Researcher: A tryptophan in one of the target's loops marks this site, with a lysine-rich helix forming another part of it. The target is an RHS repeat-associated core domain-containing protein from Serratia, possibly just one domain.

The target sequence is MGCYLTPDPIGLAGGENPYAYVKNPLAWIDPLGLVPCPFKFSNNFETKLKKHAQDIYETSRKLGVPVAKGDKEGMKNFILSIVNDGSNLANPKFPWNTIESTSAYVKGKAVVLVNNSTNEILTFLHKDRISSFLQEAIK

Our 91-residue minibinder starts as LKEIIKILREIIKILREAFATIENISDNIYENMPIEEAEAKDYDEGSELGKIKKILRDLEKIKNILTDIIFILAPILEKYEEEEEEEEENQ

Predicted structure:
């Protein structure tokens, strides 16, 4: 299952300020009508899936969309469903302890980190299992 | 004031390097772990898997400690950097 383009990359109703109608700011980078690059998983993300599998199962189950044990495509689809909904963007400058500019997308207890420069999905976190300072950074 | 800024920058840099090192150690352990063990939540804590899982939990605790220290220091550094800029602008 691959990534897909955002549902409304050209949703400029009435020709007004597009920033007021779109939660994904990358959708506005290309005024020539090309859609923004889809989110993609970083290299070797399967290690991150193994590392965070229990968090993925727990958070997806609590959201009513349980991911079956061992279902790597289900895990990826769950993560993509979070980042592809721009209303889940909680902090576009999340202070992750790496150098790269990072966005945090949050749904329920699920936290997905994205590299802003590459649109790569970096990792998955459980909201209650990160430091209290990082919890504050998600609002 | 410039010396304090330099020291804080270096300390935060070292803490971030430690965080990245621990992240890499954790990833390497999971990379070499069979998926059945990585996903297991019912295991004997005295077993080989149980001991590895304890190490992984302790690594997560250390990462959180490093993050908390960085978050205490980073606003202090930002405040001093702003004060230095204001003093230079008022010259």
């Amino acid at each position: 299952m691959g990534c897909y383009l955002t549902p409304d990359p050209i949703g400029l109703a009435g020709g007004e300020n597009p920033y007021a109608y779109v939660k994904n700011p990358l959708a506005w980078i290309d005024p020539l009508g090309l859609v923004p690059c889809p989110f993609k998983f970083s290299n070797n993300f399967e290690t991150k899936l193994k590392k965070h599998a229990q968090d993925i199962y727990e958070t997806s189950r609590k959201l009513g969309v349980p991911v079956a044990k061992g279902d790597k495509e289900g895990m990826k689809n769950f993560i993509l469903s979070i980042v592809n909904d721009g209303s889940n963007l909680a902090n576009p400058k999340f202070p992750w302890n790496t150098i790269e500019s990072t966005s945090a997308y949050v749904k329920g207890k699920a936290v997905v980190l994205v590299n802003n420069s590459t649109n790569e999905i970096l990792t998955f976190l459980h909201k209650d299992r990160i430091s209290s300072f990082l919890q504050e950074a998600i609002k | 004031l410039k010396e304090i800024i330099k020291i804080l920058r270096e300390i935060i840099k070292i803490l971030r390097e430690a965080f990245a090192t621990i992240e890499n150690i954790s990833d390497n352990i999971y990379e070499n772990m069979p998926i059945e063990e990585a996903e297991a939540k019912d295991y004997d804590e005295g077993s080989e898997l149980g001991k590895i899982k304890k190490i992984l939990r302790d690594l997560e605790k250390i990462k959180n400690i490093l993050t908390d220290i960085i978050f205490i220091l980073a606003p202090i550094l930002e405040k001093y950097e702003e004060e230095e800029e204001e003093e230079e602008e008022n010259q």

How do they meet?

Modeller: All structures and binding effects here are computed, not measured, and may be mistaken. The binder's first helix faces target Lys48, Lys50 and Lys51, as well as that tryptophan, Trp96, and its neighbour Asn97. Its second helix reaches target Lys50, Gln54 and Tyr57, and its third lies against target Ser131, Phe133 and Leu134. Each trial mutates the best binder so far, the working design.

Researcher: Determine whether binding rises after p.Phe19Ser + p.Ile35Trp.

Modeller: No, it is predicted to fall. Trp35 extends beyond target Lys50 to Leu49, Lys72 and Met75, but little Ser19 gives up the phenylalanine's packing on target Trp96 and Asn97. The binder shifts, and its Glu23 loses a salt bridge to target Lys48. We keep the starting design.

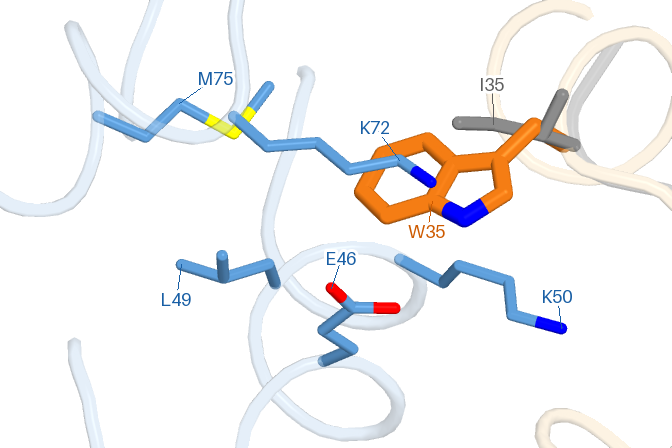
Binder p.Ile35Trp near target Leu49, Lys50, Lys72 and Met75, with the old side chain gray, the new one orange and target residues blue. Each close-up shows one of several predicted models, with close polar atoms joined by dashes; the discussion ignores those that don't recur across predictions.

Researcher: Is binding enhanced by p.Tyr30Asp + p.Thr67His + p.Asp68His + p.Ile72Trp?

Modeller: No, it is predicted to be greatly diminished, with no reliable placement. Tyr30 lay against target Lys51, Thr67 hydrogen-bonded to target Asn97, and Asp68 and Ile72 bordered target Phe133. Three larger side chains may crowd the third helix's interface, but no single mutation can be blamed.

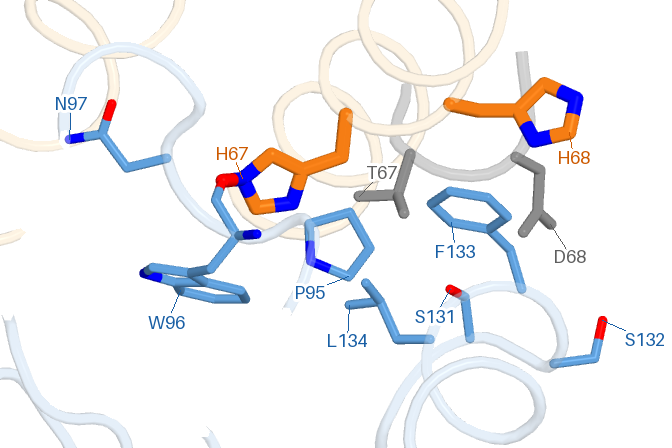
Binder p.Thr67His + p.Asp68His near target Asn97, Ser131, Phe133 and Leu134.

Researcher: I'm tempted to drop p.Tyr30Glu + p.Ile35Tyr + p.Glu39Thr + p.Asn64Met. Would I miss a better binder?

Modeller: No, predicted binding is about the same. Glu30 stays against target Lys51, Tyr35 hydrogen-bonds to the target's Gly70 backbone, and Met64 trades target Ser131 for Trp96 and Ile130. Thr39 loses the bonds to target Gln54 and Tyr57. Gains and losses may cancel, and nothing carries forward.

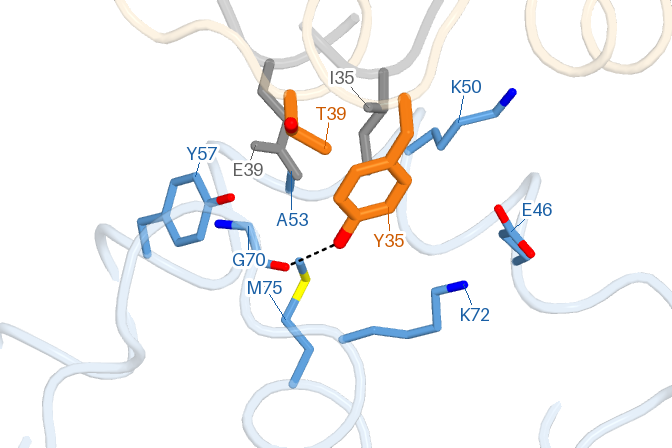
Binder p.Glu39Thr + p.Ile35Tyr near target Lys50, Ala53, Tyr57 and Gly70.

Researcher: If p.Glu23Trp + p.Lys63Glu were the only difference from the working design, would binding remain the same?

Modeller: No, it is predicted to decrease sharply, and no dependable pose emerges. Replacing Lys63 removes a positive charge near target Lys51, which looks helpful. However, tryptophan cannot replace Glu23's salt bridges to target Lys48 and Lys51, and that may matter more.

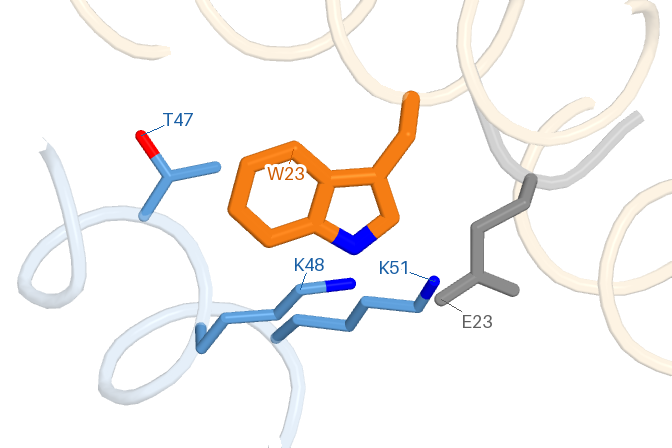
Binder p.Glu23Trp, overlaid on the earlier pose, near target Thr47, Lys48 and Lys51.

Researcher: Claim: p.Tyr30Arg + p.Glu31Gln and the working design bind about equally. True or false?

Modeller: False; the variant is modelled as far worse, with its position uncertain. Both original residues hydrogen-bonded to target Lys50 through their backbones. Adding a positive charge and removing a negative one beside the target's lysines plausibly causes repulsion.

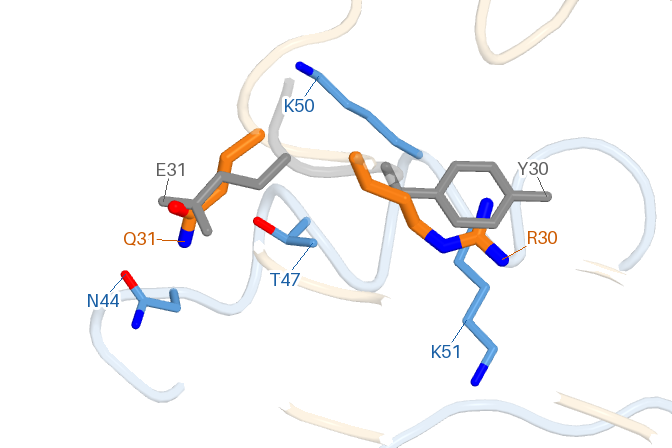
Binder p.Tyr30Arg + p.Glu31Gln near target Thr47, Lys50 and Lys51.

Researcher: What's p.Thr67Val + p.Ala74Leu likely to do to binding?

Modeller: Likely enhance it, so this becomes the working design. Valine swaps threonine's hydroxyl for a methyl, losing the hydrogen bond to target Asn97 while still packing against Ser131 and Leu134. Binder Arg16 picks up a bond to Asn97. Leu74 makes no consistent target contact here, though it could favor the helix, so the credit remains unassigned.

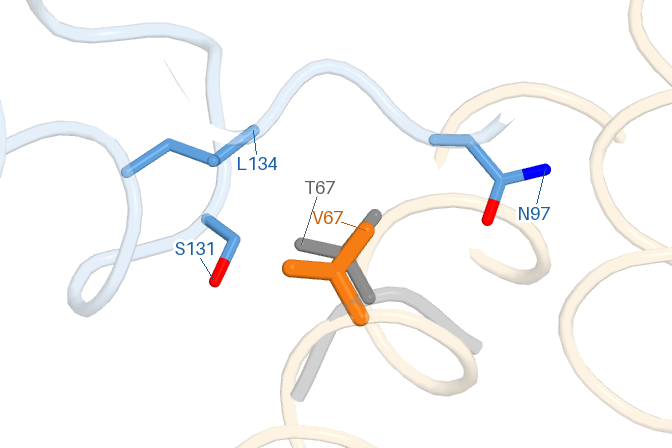
Binder p.Thr67Val near target Asn97, Ser131 and Leu134.

Researcher: Determine whether binding rises after p.Phe19Met + p.Ile70Leu.

Modeller: No, it falls steeply in the prediction, leaving no trustworthy pose. Phe19 rested on target Trp96 and Asn97, where flexible methionine may fit less well. Ile70 had no regular target contact, but changing it could disturb the binder's own packing.

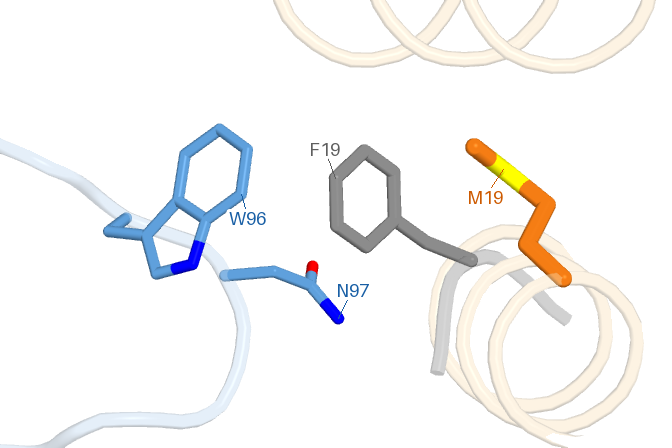
Binder p.Phe19Met, overlaid on the earlier pose, near target Trp96 and Asn97.

Researcher: Is binding enhanced by p.Arg16Met + p.Ile35Met?

Modeller: No, it is expected to be essentially unaltered. Met35 adds target Lys72 and Met75 to the existing Lys50 contact, while Met16 exchanges the bond to target Asn97 for packing on Thr98. One may offset the other, and neither is kept.

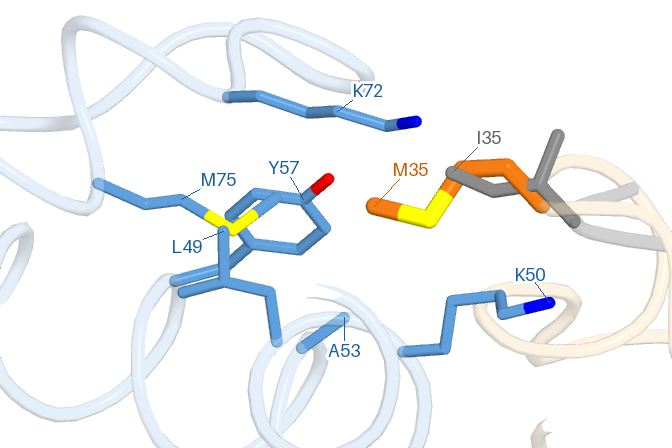
Binder p.Ile35Met near target Lys50, Lys72 and Met75.

Researcher: Would dropping p.Phe19Met + p.Tyr30Arg + p.Glu39Arg + p.Asn64Lys mean missing a better binder?

Modeller: No, drop it; predicted binding declines heavily and the placement is unreliable. Glu39 had bonded to target Gln54 and Tyr57, and Asn64 to the target's Ser131 backbone. Three new positive charges probably suit this lysine-rich site poorly, although Met19 could also contribute.

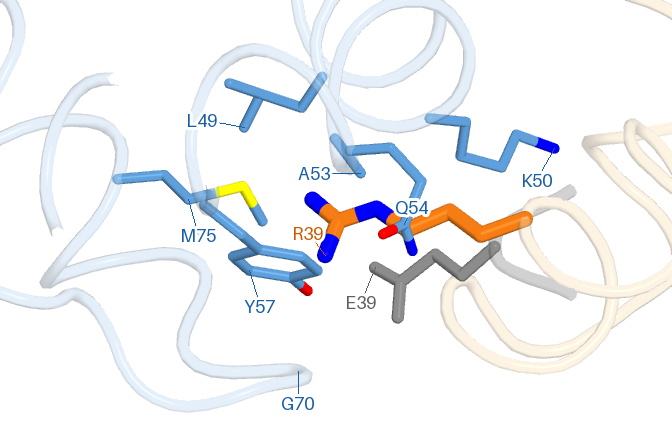
Binder p.Glu39Arg, overlaid on the earlier pose, near target Lys50, Gln54 and Tyr57.

Researcher: With only p.Phe19Met + p.Ile35Leu changed, would binding remain the same?

Modeller: No, a large decrease is predicted, without a settled pose. Leucine is a mild substitute for the isoleucine touching target Lys50. Suspicion falls on Met19, beside target Trp96: every variant carrying it so far fares badly, though always with other mutations.

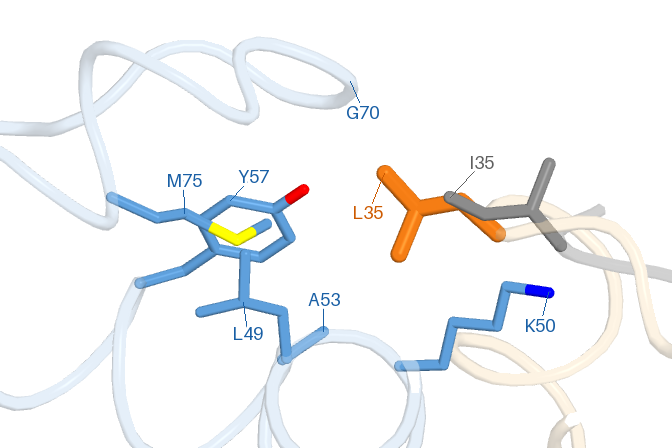
Binder p.Ile35Leu near target Leu49, Lys50 and Met75.

Researcher: Claim: p.Glu23Asp + p.Ile25Met + p.Ile35Trp + p.Ala38Gly leaves binding about equal. True or false?

Modeller: False; it is predicted to bind better and becomes the working design. Asp23 preserves both salt bridges to target Lys48 and Lys51. Trp35 spreads across target Glu46, Leu49, Lys50, Lys72 and Met75, whose hydrocarbon portions suit a broad ring. Gly38 only grazes target Lys50 and may leave room for that ring, while Met25 has no lasting target contact. Trp35 is a plausible contributor, but its earlier appearance with Ser19 shows it is no guarantee.

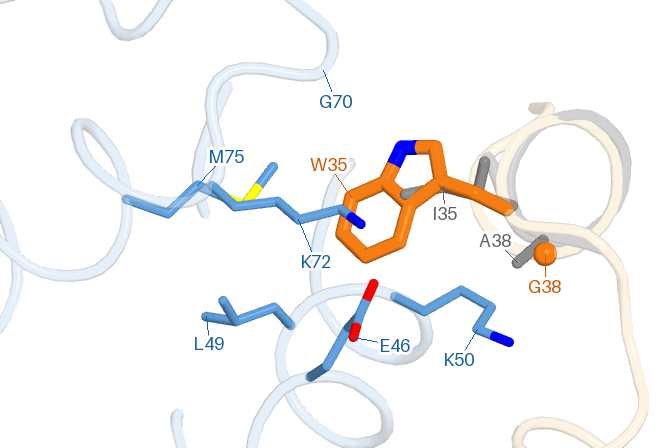
Binder p.Ile35Trp + p.Ala38Gly near target Glu46, Leu49, Lys50, Lys72 and Met75.

Researcher: What's p.Trp35Glu + p.Phe71Tyr likely to do?

Modeller: Likely diminish binding a great deal. Glu35 forms a salt bridge with target Lys72 but surrenders most of the ring's packing. Tyr71 stays on target Phe133 and bonds to the Pro95 backbone, while binder Glu39 loses its hydrogen bonds. The new polar contacts apparently cannot cover the losses.

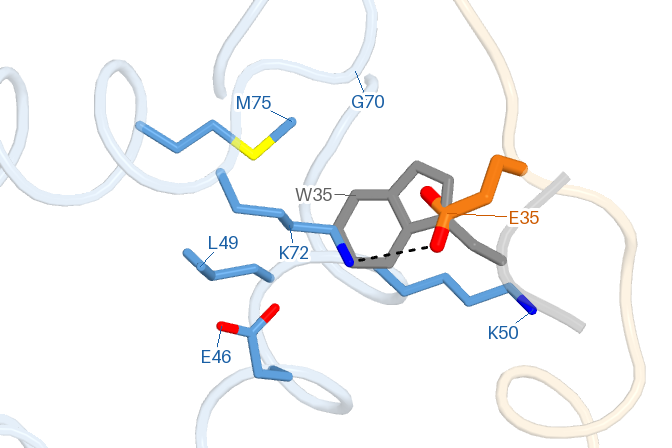
Binder p.Trp35Glu near target Leu49, Lys50, Lys72 and Met75.

Researcher: Determine whether binding rises after p.Phe19Ser + p.Asp27Gln + p.Glu39Leu + p.Lys41Ser.

Modeller: No, it is computed to fall sharply, with no credible pose. Neutral Gln27 cannot reproduce the salt bridges to target Lys48 and Lys51, and leucine's side chain cannot hydrogen-bond to target Tyr57. The serines also shorten side chains that touched target Trp96 and Gln54, so the causes are entangled.

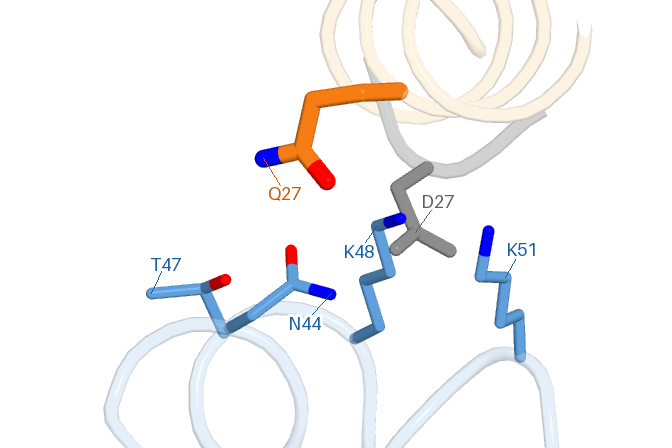
Binder p.Asp27Gln near target Thr47, Lys48 and Lys51.

Researcher: Is binding enhanced by p.Asp27Glu + p.Gly38Ser?

Modeller: No, the prediction has it diminished. Glu27 keeps both lysine salt bridges and adds packing on target Thr47, while Ser38 presses against target Lys50. Those contacts don't explain the decline. Serine might crowd binder Trp35, but that is conjecture.

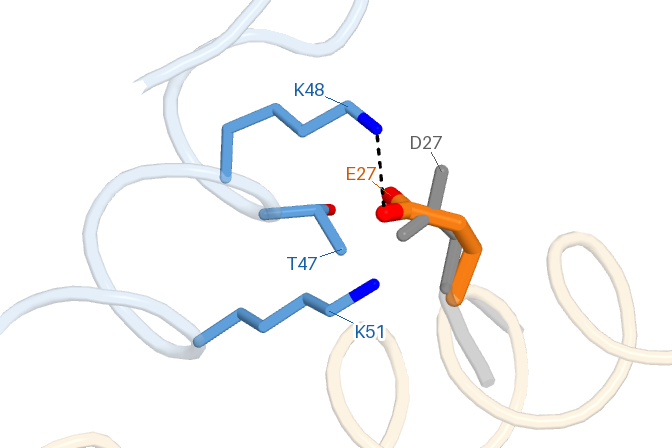
Binder p.Asp27Glu near target Thr47, Lys48 and Lys51.

Researcher: I'm tempted to drop p.Tyr30Gln + p.Lys41Ser. Would I miss a better binder?

Modeller: No, drop it; modelled binding declines greatly. Gln30 retains the contacts with target Lys50 and Lys51, but Ser41 no longer reaches target Gln54, and binder Glu39 loses its bond to target Tyr57. Similar losses were tolerated in the Glu30 variant, so contacts alone don't account for this.

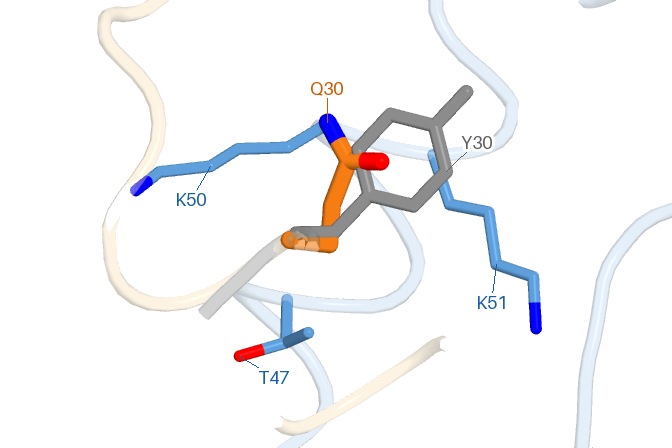
Binder p.Tyr30Gln near target Thr47, Lys50 and Lys51.

Researcher: If p.Phe19Ser + p.Lys63His were the only difference, would binding remain the same?

Modeller: No, it is predicted to increase, giving a new working design. His63 removes the like charge beside target Lys51, packs on target Trp96 and hydrogen-bonds to Asn97. Binder Ser19 and Asp23 also bond to that asparagine. Ser19 appeared in two poorer variants, both retaining Lys63, so it may work here because histidine takes over the Trp96 packing that Phe19 supplied.

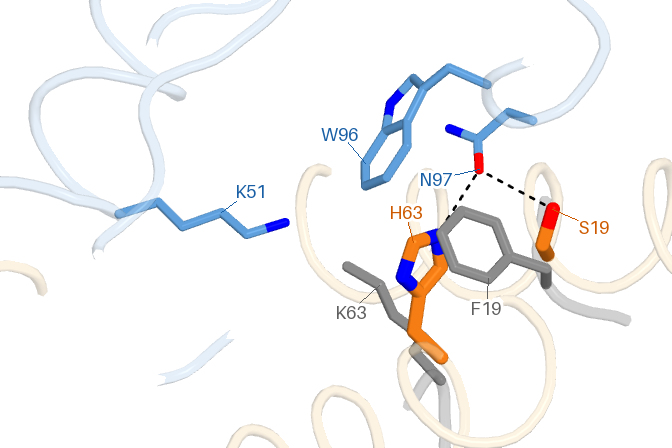
Binder p.Phe19Ser + p.Lys63His near target Lys51, Trp96 and Asn97.

Researcher: Claim: p.Asp27Lys + p.Glu39Asp and the working design bind about equally. True or false?

Modeller: False; its predicted binding is far worse. Asp39 keeps the bonds to target Gln54 and Tyr57. Lys27, however, loses the salt bridges to target Lys48 and Lys51 and merely brushes Thr47, making charge reversal the likelier cause. Binder Arg16 also lets go of target Asn97, Ile99 and Glu100.

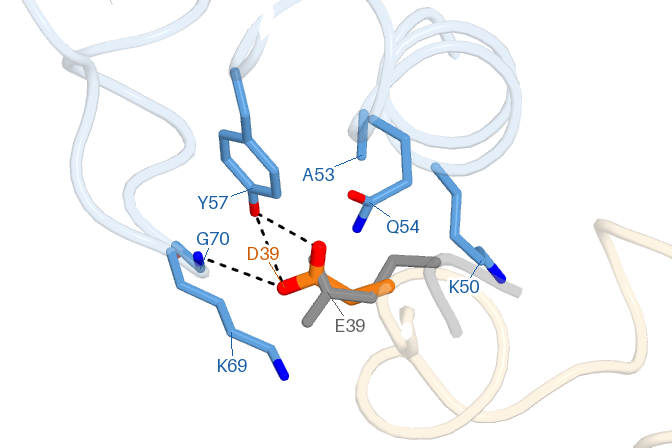
Binder p.Glu39Asp near target Gln54, Tyr57, Lys69 and Gly70.

Researcher: What's p.Ser19Pro + p.Tyr30Asp likely to do?

Modeller: Likely weaken binding severely; the model finds no convincing arrangement. Proline lacks the hydroxyl for bonding to target Asn97 and may bend the first helix. Aspartate's charge should suit target Lys50 and Lys51, but it may be too short to lie along them as tyrosine does.

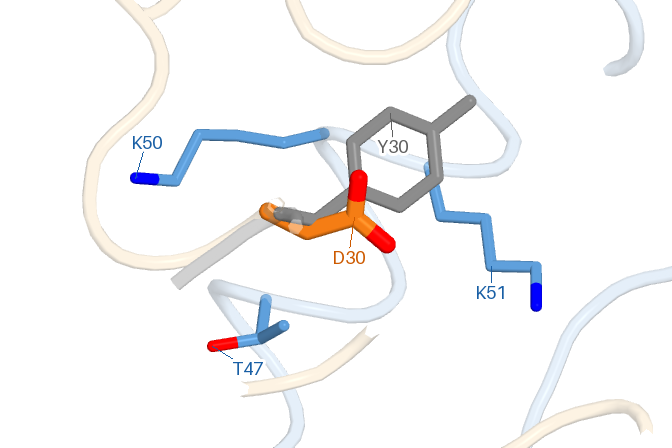
Binder p.Tyr30Asp near target Thr47, Lys50 and Lys51.

Researcher: Determine whether binding rises after p.Phe71Val + p.Ile72Lys.

Modeller: No, a steep fall is predicted. Phe71 packed against target Phe94, Phe133 and Leu134, and Ile72 against Phe133. Neither replacement holds a target contact, and binder Arg16 loses its bonds too. This hydrophobic patch seems to need bulky nonpolar partners.

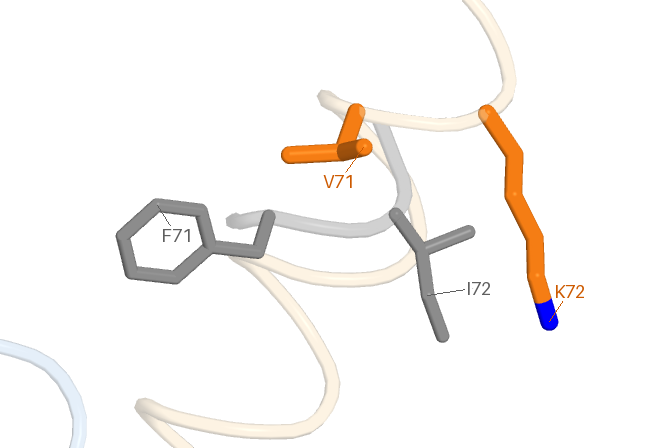
Binder p.Phe71Val + p.Ile72Lys, with the old binder overlaid on the new pose and no target residue close enough to draw.

Researcher: Which design comes out best overall?

Modeller: The one carrying p.Phe19Ser + p.Glu23Asp + p.Ile25Met + p.Ile35Trp + p.Ala38Gly + p.Lys63His + p.Thr67Val + p.Ala74Leu. It is predicted to bind far better than the start, with a confidently modelled interface.

Its sequence is LKEIIKILREIIKILREASATIDNMSDNIYENMPWEEGEAKDYDEGSELGKIKKILRDLEKIHNILVDIIFILLPILEKYEEEEEEEEENQ

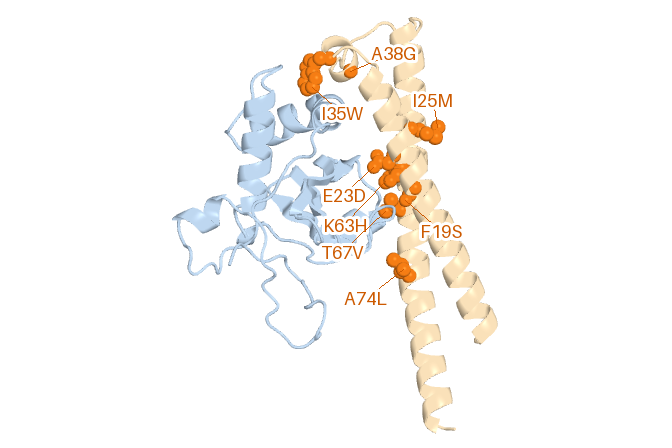
The whole final complex, with the target pale blue, the binder pale orange and side chains that differ from the start as orange spheres.

Researcher: So what does this target want from a binder?

Modeller: The predictions favor acidic side chains at binder positions 23 and 27, facing target Lys48 and Lys51, with Tyr30 lying along target Lys50 and Lys51. They favor a broad ring at 35 against target Leu49, Lys72 and Met75, alongside glycine at 38, and a hydrogen-bond acceptor at 39 for target Tyr57.

At target Trp96 and Asn97, the favored arrangement pairs binder His63 with Ser19, while Arg16 reaches target Glu100. On the third helix, binder Asn64 and Asp68 bond around target Ser131, and nonpolar Val67, Phe71, Ile72 and Leu74 cover Ser131 and the patch of Phe94, Pro95, Phe133 and Leu134.

The predictions disfavor positive charge at binder 27 or 30, methionine or proline at 19, and trading the packing at 35, 71 or 72 for small or charged groups. Every mutation came in combination, so these preferences are inferences.